Mutations in an antibody Fv against a Flavobacteriaceae phosphoribosylpyrophosphate synthetase

The Fv covers a patch of strands and loops on phosphoribosylpyrophosphate synthetase from Flavobacteriaceae. The loops present charged and polar side chains, while the strands offer backbone hydrogen bonds and a small hydrophobic surface. All structures and binding effects described here are computed predictions, not experimental findings.

Target sequence, possibly a single domain: MILSSHKTILEDIQIAKENGFAVDFLFKDNIIYDRATNKGYTKNDCVLVEYCRYEGLNDPSDVSILFLIACDDGIKGCLSNNYGIYADIDLMQFALSLRSQYQESS

Starting Fv: VH: EVQLVQSGAEVKKPGASVKVSCKASGYTFTDYQIHWVRQAPGQGLEWIGGIVPGSGNTIYRRKFQGRVTMTADTSTSTVYMELSSLRSEDTAVYYCARRERGSLDYWGQGTLVTVSS VL: DVQVTQSPSSLSASVGDRVTITCRSSQSLLWLGKYNRLSWYLHKPGKAPQLLIYEASNRASGVPDRFSGSGSGTDFTLTISSLQPEDFATYYCMQALQYPLTFGQGTKVEIK

The predicted pose of the binder on its target:
């Protein structure tokens, strides 16, 4: 486990990059995309490795979440969301529906 | 009731192209990659490539690079594989298959492509 | 490229026999410290291949209990505990750690 709610999301993004989660993922229409290459990944191409929630610096109710995701072609990266006016419920459902490394397959 | 239904058998001359379709049903089409595998007479299984239907991204085995094109039509839940500059050694049964977490869990019925003079 | 090699290339067996097929990879297929990226397929002439085992040891839906997979890393085994008439076929392993996806050369199981 490399994420901690005692750190800021910005600190943990940097730590994640140092641990090989260097891709910045974007979410659109139930696909995540590598921002640099525009390559897309379905939820069945990926595993959720870890996630963590963070409070905002100015308002404790301004919650952010960071997902660490590994994909079938060997890339790893970060996907983030927040609960403000830009919260994306479909992103949350996508990320939480991924097979989790912590949970055994049945 | 996941199903992958392929187009019918094709007979082609050397140098021609063939386009095989694979229609998916019984699941959310854009949630899974579709891959293509062939078997020539007397040979084992050979992976050709795959496509992510929602994004259109493809990956091809090097020996087919430049001769194969895979496309997807999300409105009809259909993937196409086109193989050009056909040779006699391209005679094979061509299968589409759905990729689930590294495995190929559901397969189409196969499409025989015969290349002869 | 990752190479996978099956042994034996063919075998003869009787109904009721225990059959063991091995697949050896040129490099470890263990992904993320947990997932062995190897699967087993059954193939009969004129029919589509059928997934038997995924991630080395998990039976696919609808696959009978007599089929089991084992192994990790580089060495994998498919076992058929009591061979049935419908099991005479060619068996393939496939690695999915890296592209290109690669199959073993196949193991033909024939009636004795």

Numbering is sequential along each chain. Binder residues are marked VH or VL, and unmarked residues belong to the target. Each variant is compared with its parent, the best design so far.

The first variant combines VH Asp31Leu/Tyr32Gln with VL Arg37His/Glu55Arg. In the parent, VH Tyr32 lies against Asn44, while VH Asp31, VL Arg37 and VL Glu55 form salt bridges with Lys43, Asp72 and Arg99, respectively. Predicted affinity falls sharply, and no reliable pose emerges. The lost charge pairing is a likely cause.

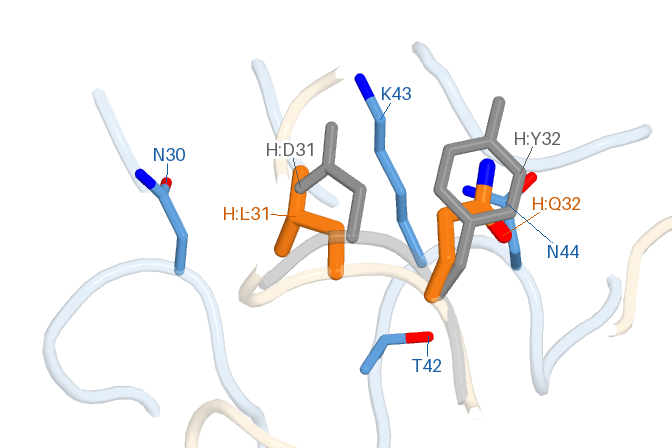
VH Asp31Leu/Tyr32Gln is overlaid on the parent pose near Thr42, Lys43 and Asn44, with old side chains gray, new ones orange and target residues blue. These views use one predicted model apiece and draw its polar contacts as dashes; the discussion ignores those that don't recur across predictions.

VH Arg101Trp with VL Trp31Lys replaces an arginine beside Arg99 and a ring covering Val47, Ala70, Cys71 and Asp72. Computed binding goes far down, leaving the pose uncertain. A charge on the hydrophobic surface, extra bulk near Arg99, or both could be responsible.

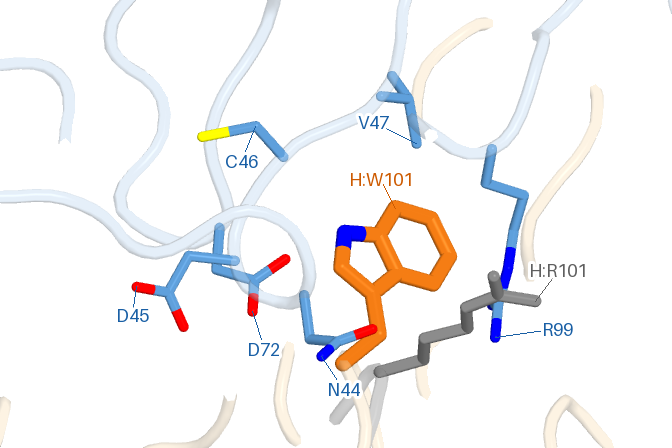
VH Arg101Trp is shown with Asn44, Asp72 and Arg99.

VL Gly33Asn/Tyr35Trp alters CDR-L1, where the glycine has no steady target contact and the tyrosine rests on Val47 and Arg99. Predicted binding is improved, and both mutations are carried forward. The tryptophan keeps those contacts and adds Gln101, although VL Leu32 leaves Val47. The asparagine does not engage the target, so the larger ring is a plausible explanation, but its effect is not isolated.

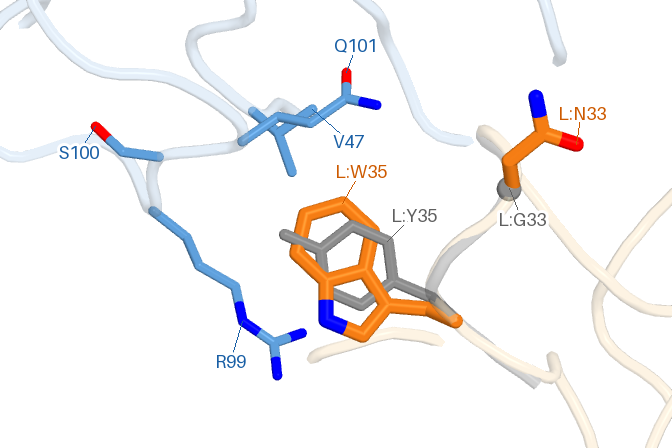
VL Gly33Asn/Tyr35Trp appears with Val47, Arg99 and Gln101.

VH Gly102Leu adds a side chain where CDR-H3 only grazes Asp72. The variant is predicted to bind worse. The leucine makes little contact, and while VL Arg37 engages Asp72 more closely, VL Leu32 loses Ala70 and VL Tyr99 loses Asp73. The added bulk may disturb neighboring loops.

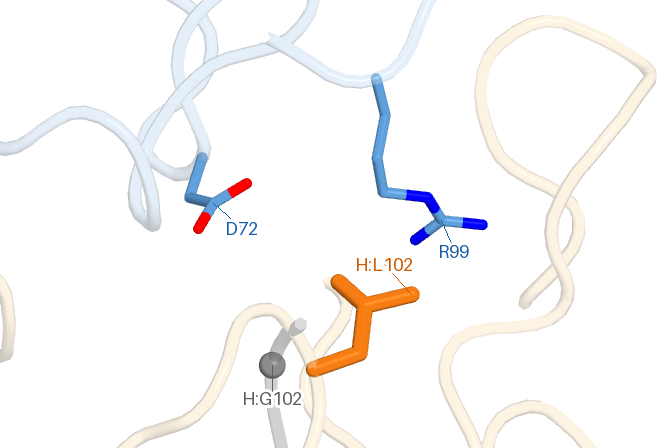
VH Gly102Leu is drawn with Asp72 and Arg99.

VH Arg101Ile with VL Trp31Met removes the positive charge beside Arg99 and the ring over Val47 and Ala70. Predicted affinity falls. The Fv adopts a different pose, with the isoleucine on the target's Arg53 and Glu55 and the methionine on Ser61 and Val63. At least one of the replaced residues probably helps hold the original site.

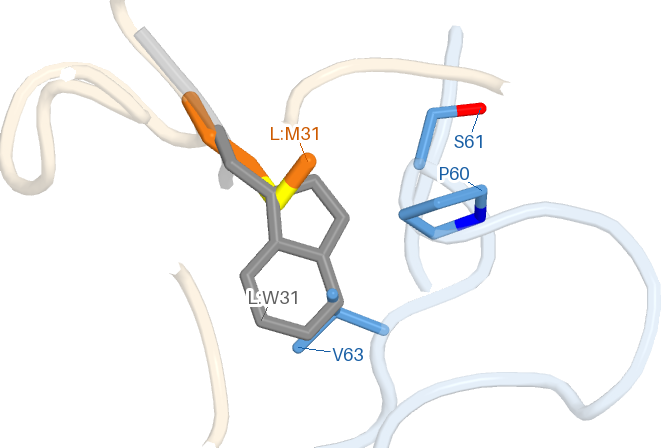
VL Trp31Met is shown near Pro60, Ser61 and Val63, with the parent overlaid on the variant's pose.

VL Glu55Asp shortens the CDR-L2 acid that pairs with Arg99. This is expected to hurt badly. The salt bridge persists and the VH loops even gain contacts with Lys43 and Asn44, so the contacts do not explain the loss.

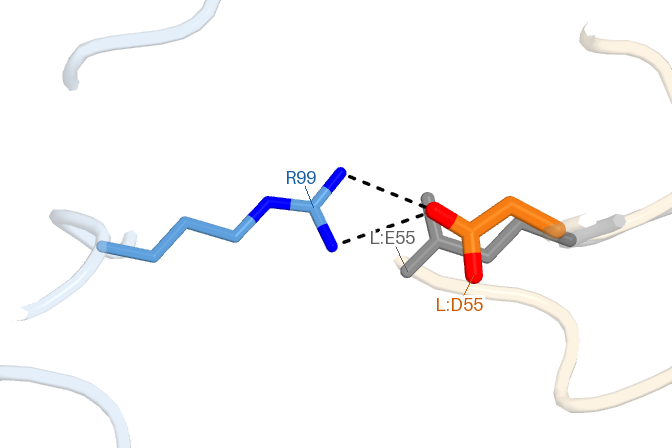
VL Glu55Asp appears beside Arg99.

VH Asn57Ser changes a CDR-H2 residue that touches Lys39 and hydrogen-bonds to the backbone of Asn38 and Gly40. Computed binding goes up, and this variant becomes the parent. Serine retains the Lys39 and Gly40 contacts, and VL Leu32 regains Val47. A smaller polar group may let the Fv settle more easily against the strand.

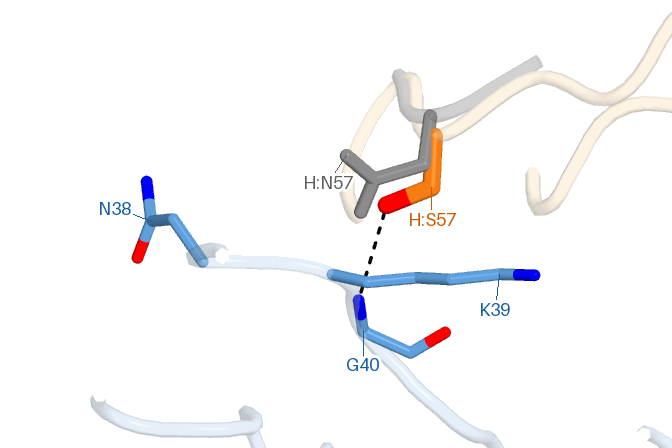
VH Asn57Ser is drawn with Asn38, Lys39 and Gly40.

VH Arg101Tyr substitutes a neutral ring for the arginine lying against the like-charged Arg99. Predicted binding is greatly reduced. The tyrosine touches Asn44 and Arg99 and hydrogen-bonds to the Lys43 and Asn44 backbone, but VL Leu32 loses Val47 and VL Arg37 approaches Arg99. Accommodating this long ring may cost more than its contacts return.

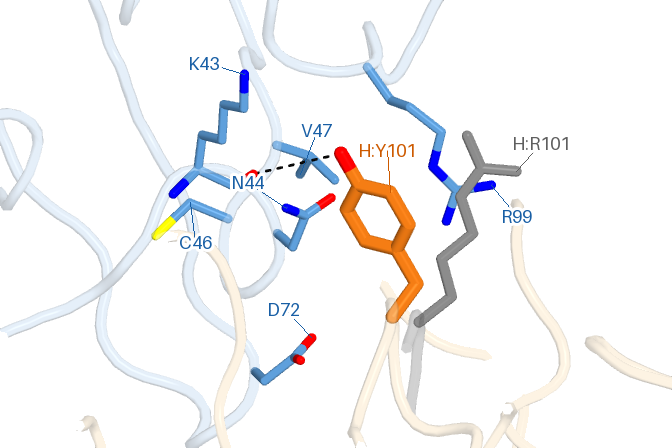
VH Arg101Tyr is shown with Lys43, Asn44 and Arg99.

VH Tyr32Thr/Glu100Asn changes two neighbors of Asn44, the tyrosine pressed against it and the glutamate just within reach. Predicted affinity falls steeply. The new asparagine hydrogen-bonds to Asn44, but the threonine hardly meets the target, suggesting that the bond cannot replace the ring's packing.

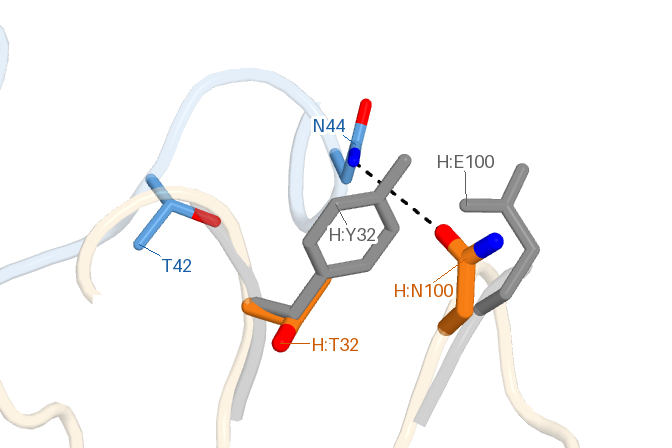
VH Tyr32Thr/Glu100Asn appears with Thr42 and Asn44.

In VH Asp31Leu/Glu100Ser/Gly102Arg with VL Trp35Glu, the outgoing aspartate pairs with Lys43 and the tryptophan covers Val47, Arg99 and Gln101, while the glutamate and glycine skim Asn44 and Asp72. The variant is predicted to bind far worse and has no dependable pose. Losing both a salt bridge and a broad aromatic contact could account for this.

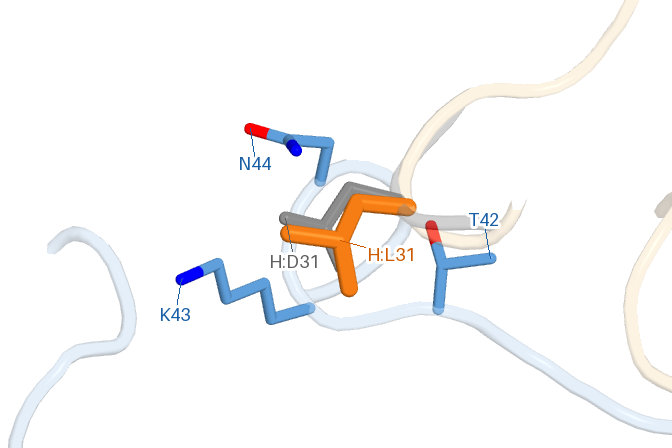
VH Asp31Leu is overlaid on the parent pose beside Thr42, Lys43 and Asn44.

VH Val52Ala with VL Tyr99Phe trims a valine lightly touching Gly40, Thr42 and Asp45 and takes the hydroxyl from a CDR-L3 ring on Asp73. Computed binding goes down sharply. The phenylalanine stays on Asp73, but the alanine loses contact, the pose shifts and VL Leu32 leaves Val47. Either mutation might unsettle the fit.

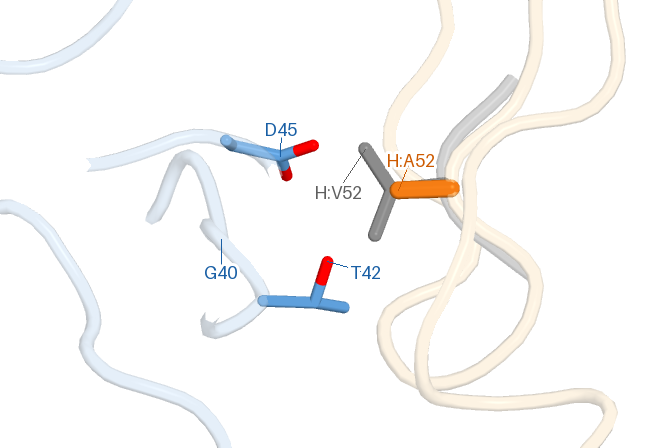
VH Val52Ala is drawn with Gly40, Thr42 and Asp45.

VH Tyr32Arg/Val52Tyr exchanges the ring on Asn44 for a charge and enlarges the residue bordering Gly40, Thr42 and Asp45. Predicted binding is much reduced, with no trustworthy pose. Lost packing in CDR-H1 or crowding at CDR-H2 may be the cause.

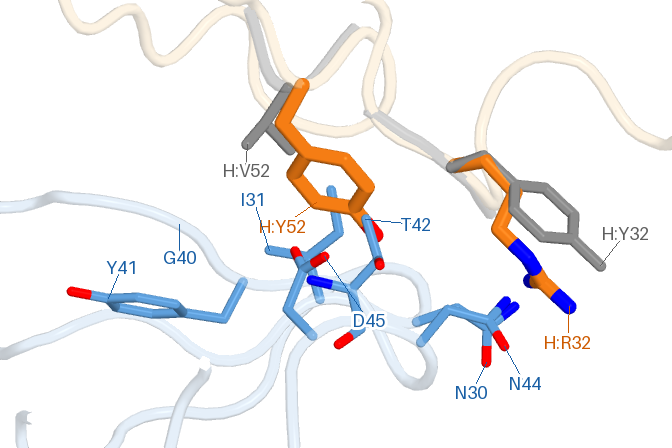
VH Tyr32Arg/Val52Tyr is overlaid on the parent pose near Gly40, Thr42, Asn44 and Asp45.

VH Asp31Ile with VL Trp35Tyr/Leu97Arg/Tyr99Ser alters the partner of Lys43, the ring on Val47, Arg99 and Gln101, a leucine grazing Asp72 and the ring on Asp73. The combination is expected to hurt severely, and the Fv cannot be placed with confidence. Several anchors probably weaken at once.

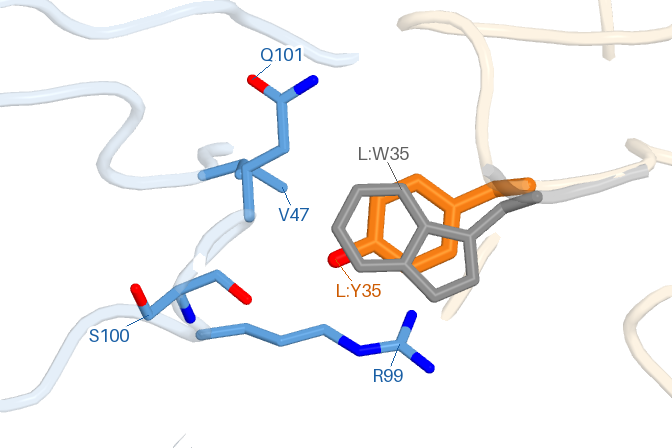
VL Trp35Tyr is overlaid on the parent pose with Val47, Arg99 and Gln101.

VL Lys34Arg replaces a CDR-L1 lysine that rests on Gln101 and hydrogen-bonds to its backbone. Predicted binding is essentially unchanged, and the lysine is retained. Arginine keeps the bond but lies against Glu104 instead, apparently an even trade.

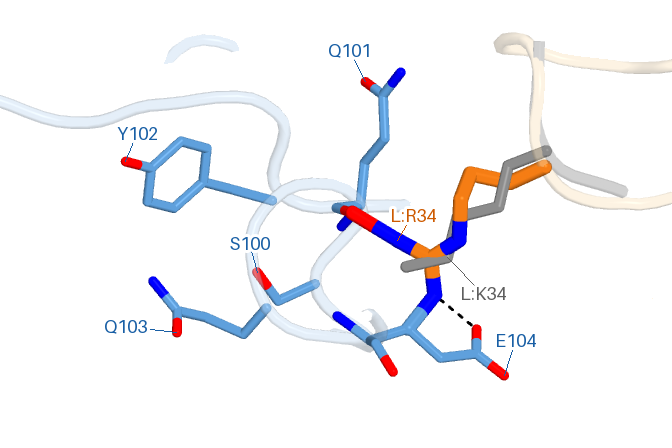
VL Lys34Arg appears with Gln101 and Glu104.

VH Tyr32Gly removes only the side chain lying against Asn44. Predicted affinity falls sharply, and the pose becomes uncertain. This isolates the tyrosine's importance, which probably reflects its packing, though glycine may also loosen CDR-H1.

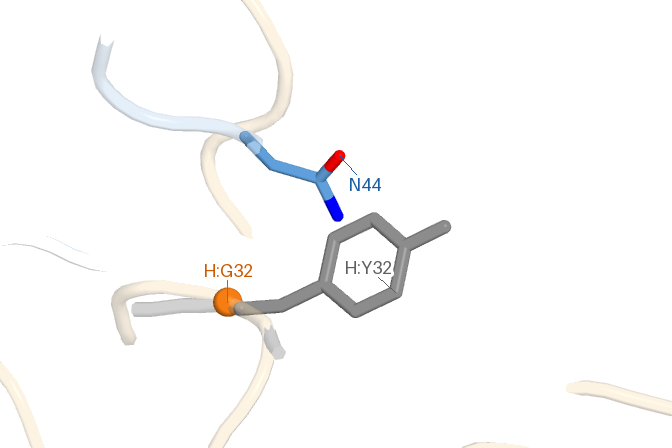
VH Tyr32Gly is shown beside Asn44.

VH Ser55Ala/Glu100Ile/Arg101His with VL Trp31Phe changes the serine on Tyr33, the glutamate skimming Asn44, the arginine beside Arg99 and the ring over Val47, Ala70, Cys71 and Asp72. Predicted affinity rises, and all four mutations are kept. The alanine stays on Tyr33, the isoleucine packs against Asn44, and the histidine touches Asn44 and Arg99 and forms a backbone hydrogen bond with Asn44. The phenylalanine makes only light contact, while VH Asp31 and VH Val52 settle onto Lys43 and Gly40. Closer packing and less charge repulsion may help. However, VH Arg101Tyr makes similar contacts with the opposite outcome, so histidine's smaller size or the accompanying mutations probably matter.

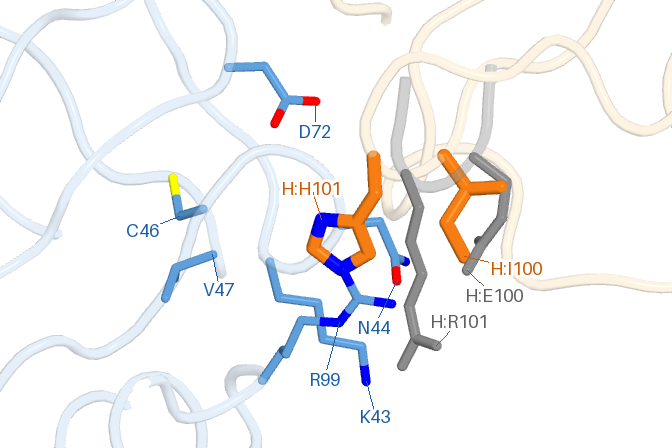
VH Glu100Ile/Arg101His is drawn with Lys43, Asn44 and Arg99.

VH Ala55Asp puts an acid in place of the CDR-H2 methyl group touching Tyr33. Computed binding goes far down. The contact remains, but since serine and alanine are both tolerated here, the likely cost is a larger, charged group partly shielded from water by the ring.

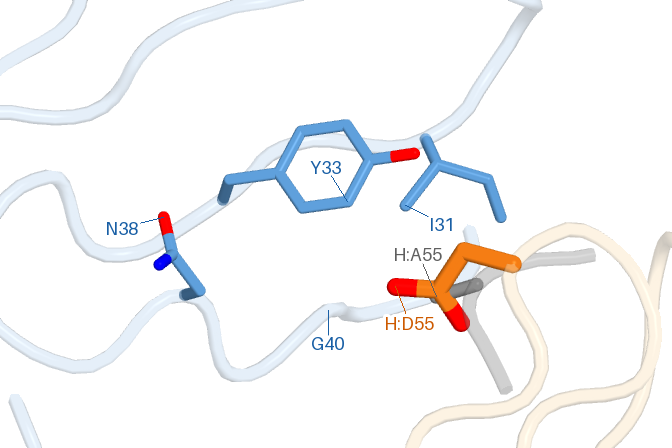
VH Ala55Asp appears with Ile31, Tyr33 and Asn38.

The best design overall carries VH Ser55Ala/Asn57Ser/Glu100Ile/Arg101His and VL Trp31Phe/Gly33Asn/Tyr35Trp, and is predicted to bind far better than the starting Fv.

Final Fv: VH: EVQLVQSGAEVKKPGASVKVSCKASGYTFTDYQIHWVRQAPGQGLEWIGGIVPGAGSTIYRRKFQGRVTMTADTSTSTVYMELSSLRSEDTAVYYCARRIHGSLDYWGQGTLVTVSS VL: DVQVTQSPSSLSASVGDRVTITCRSSQSLLFLNKWNRLSWYLHKPGKAPQLLIYEASNRASGVPDRFSGSGSGTDFTLTISSLQPEDFATYYCMQALQYPLTFGQGTKVEIK

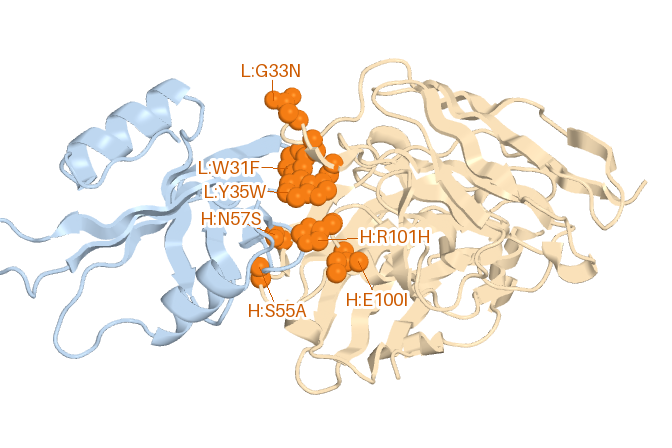
The final complex shows the target in pale blue and the Fv in pale orange, with side chains that differ from the start as orange spheres.

The predictions favor a binder that encloses the Thr42–Asp45 loop and matches the surrounding charges. VH Asp31 pairs with Lys43, VL Glu55 with Arg99, and VL Arg37 and VH Arg99 with Asp72, while VH Gln33 hydrogen-bonds to Asp45. Around Asn44, they favor the ring of VH Tyr32 and, as part of a combined change, hydrophobic VH Ile100 and compact VH His101. Small uncharged residues suit VH 55 and 57, with valine retained at VH 52. VL Leu32 and VL Trp35 provide hydrophobic cover for Val47 and Gln101, VL Tyr99 rests on Asp73, VL 31 stays aromatic, and VL 34 accepts lysine or arginine. The predictions argue against removing the ring at VH 32, shortening VL Glu55, or placing an acid at VH 55, tyrosine at VH 101 or bulk at VH 102.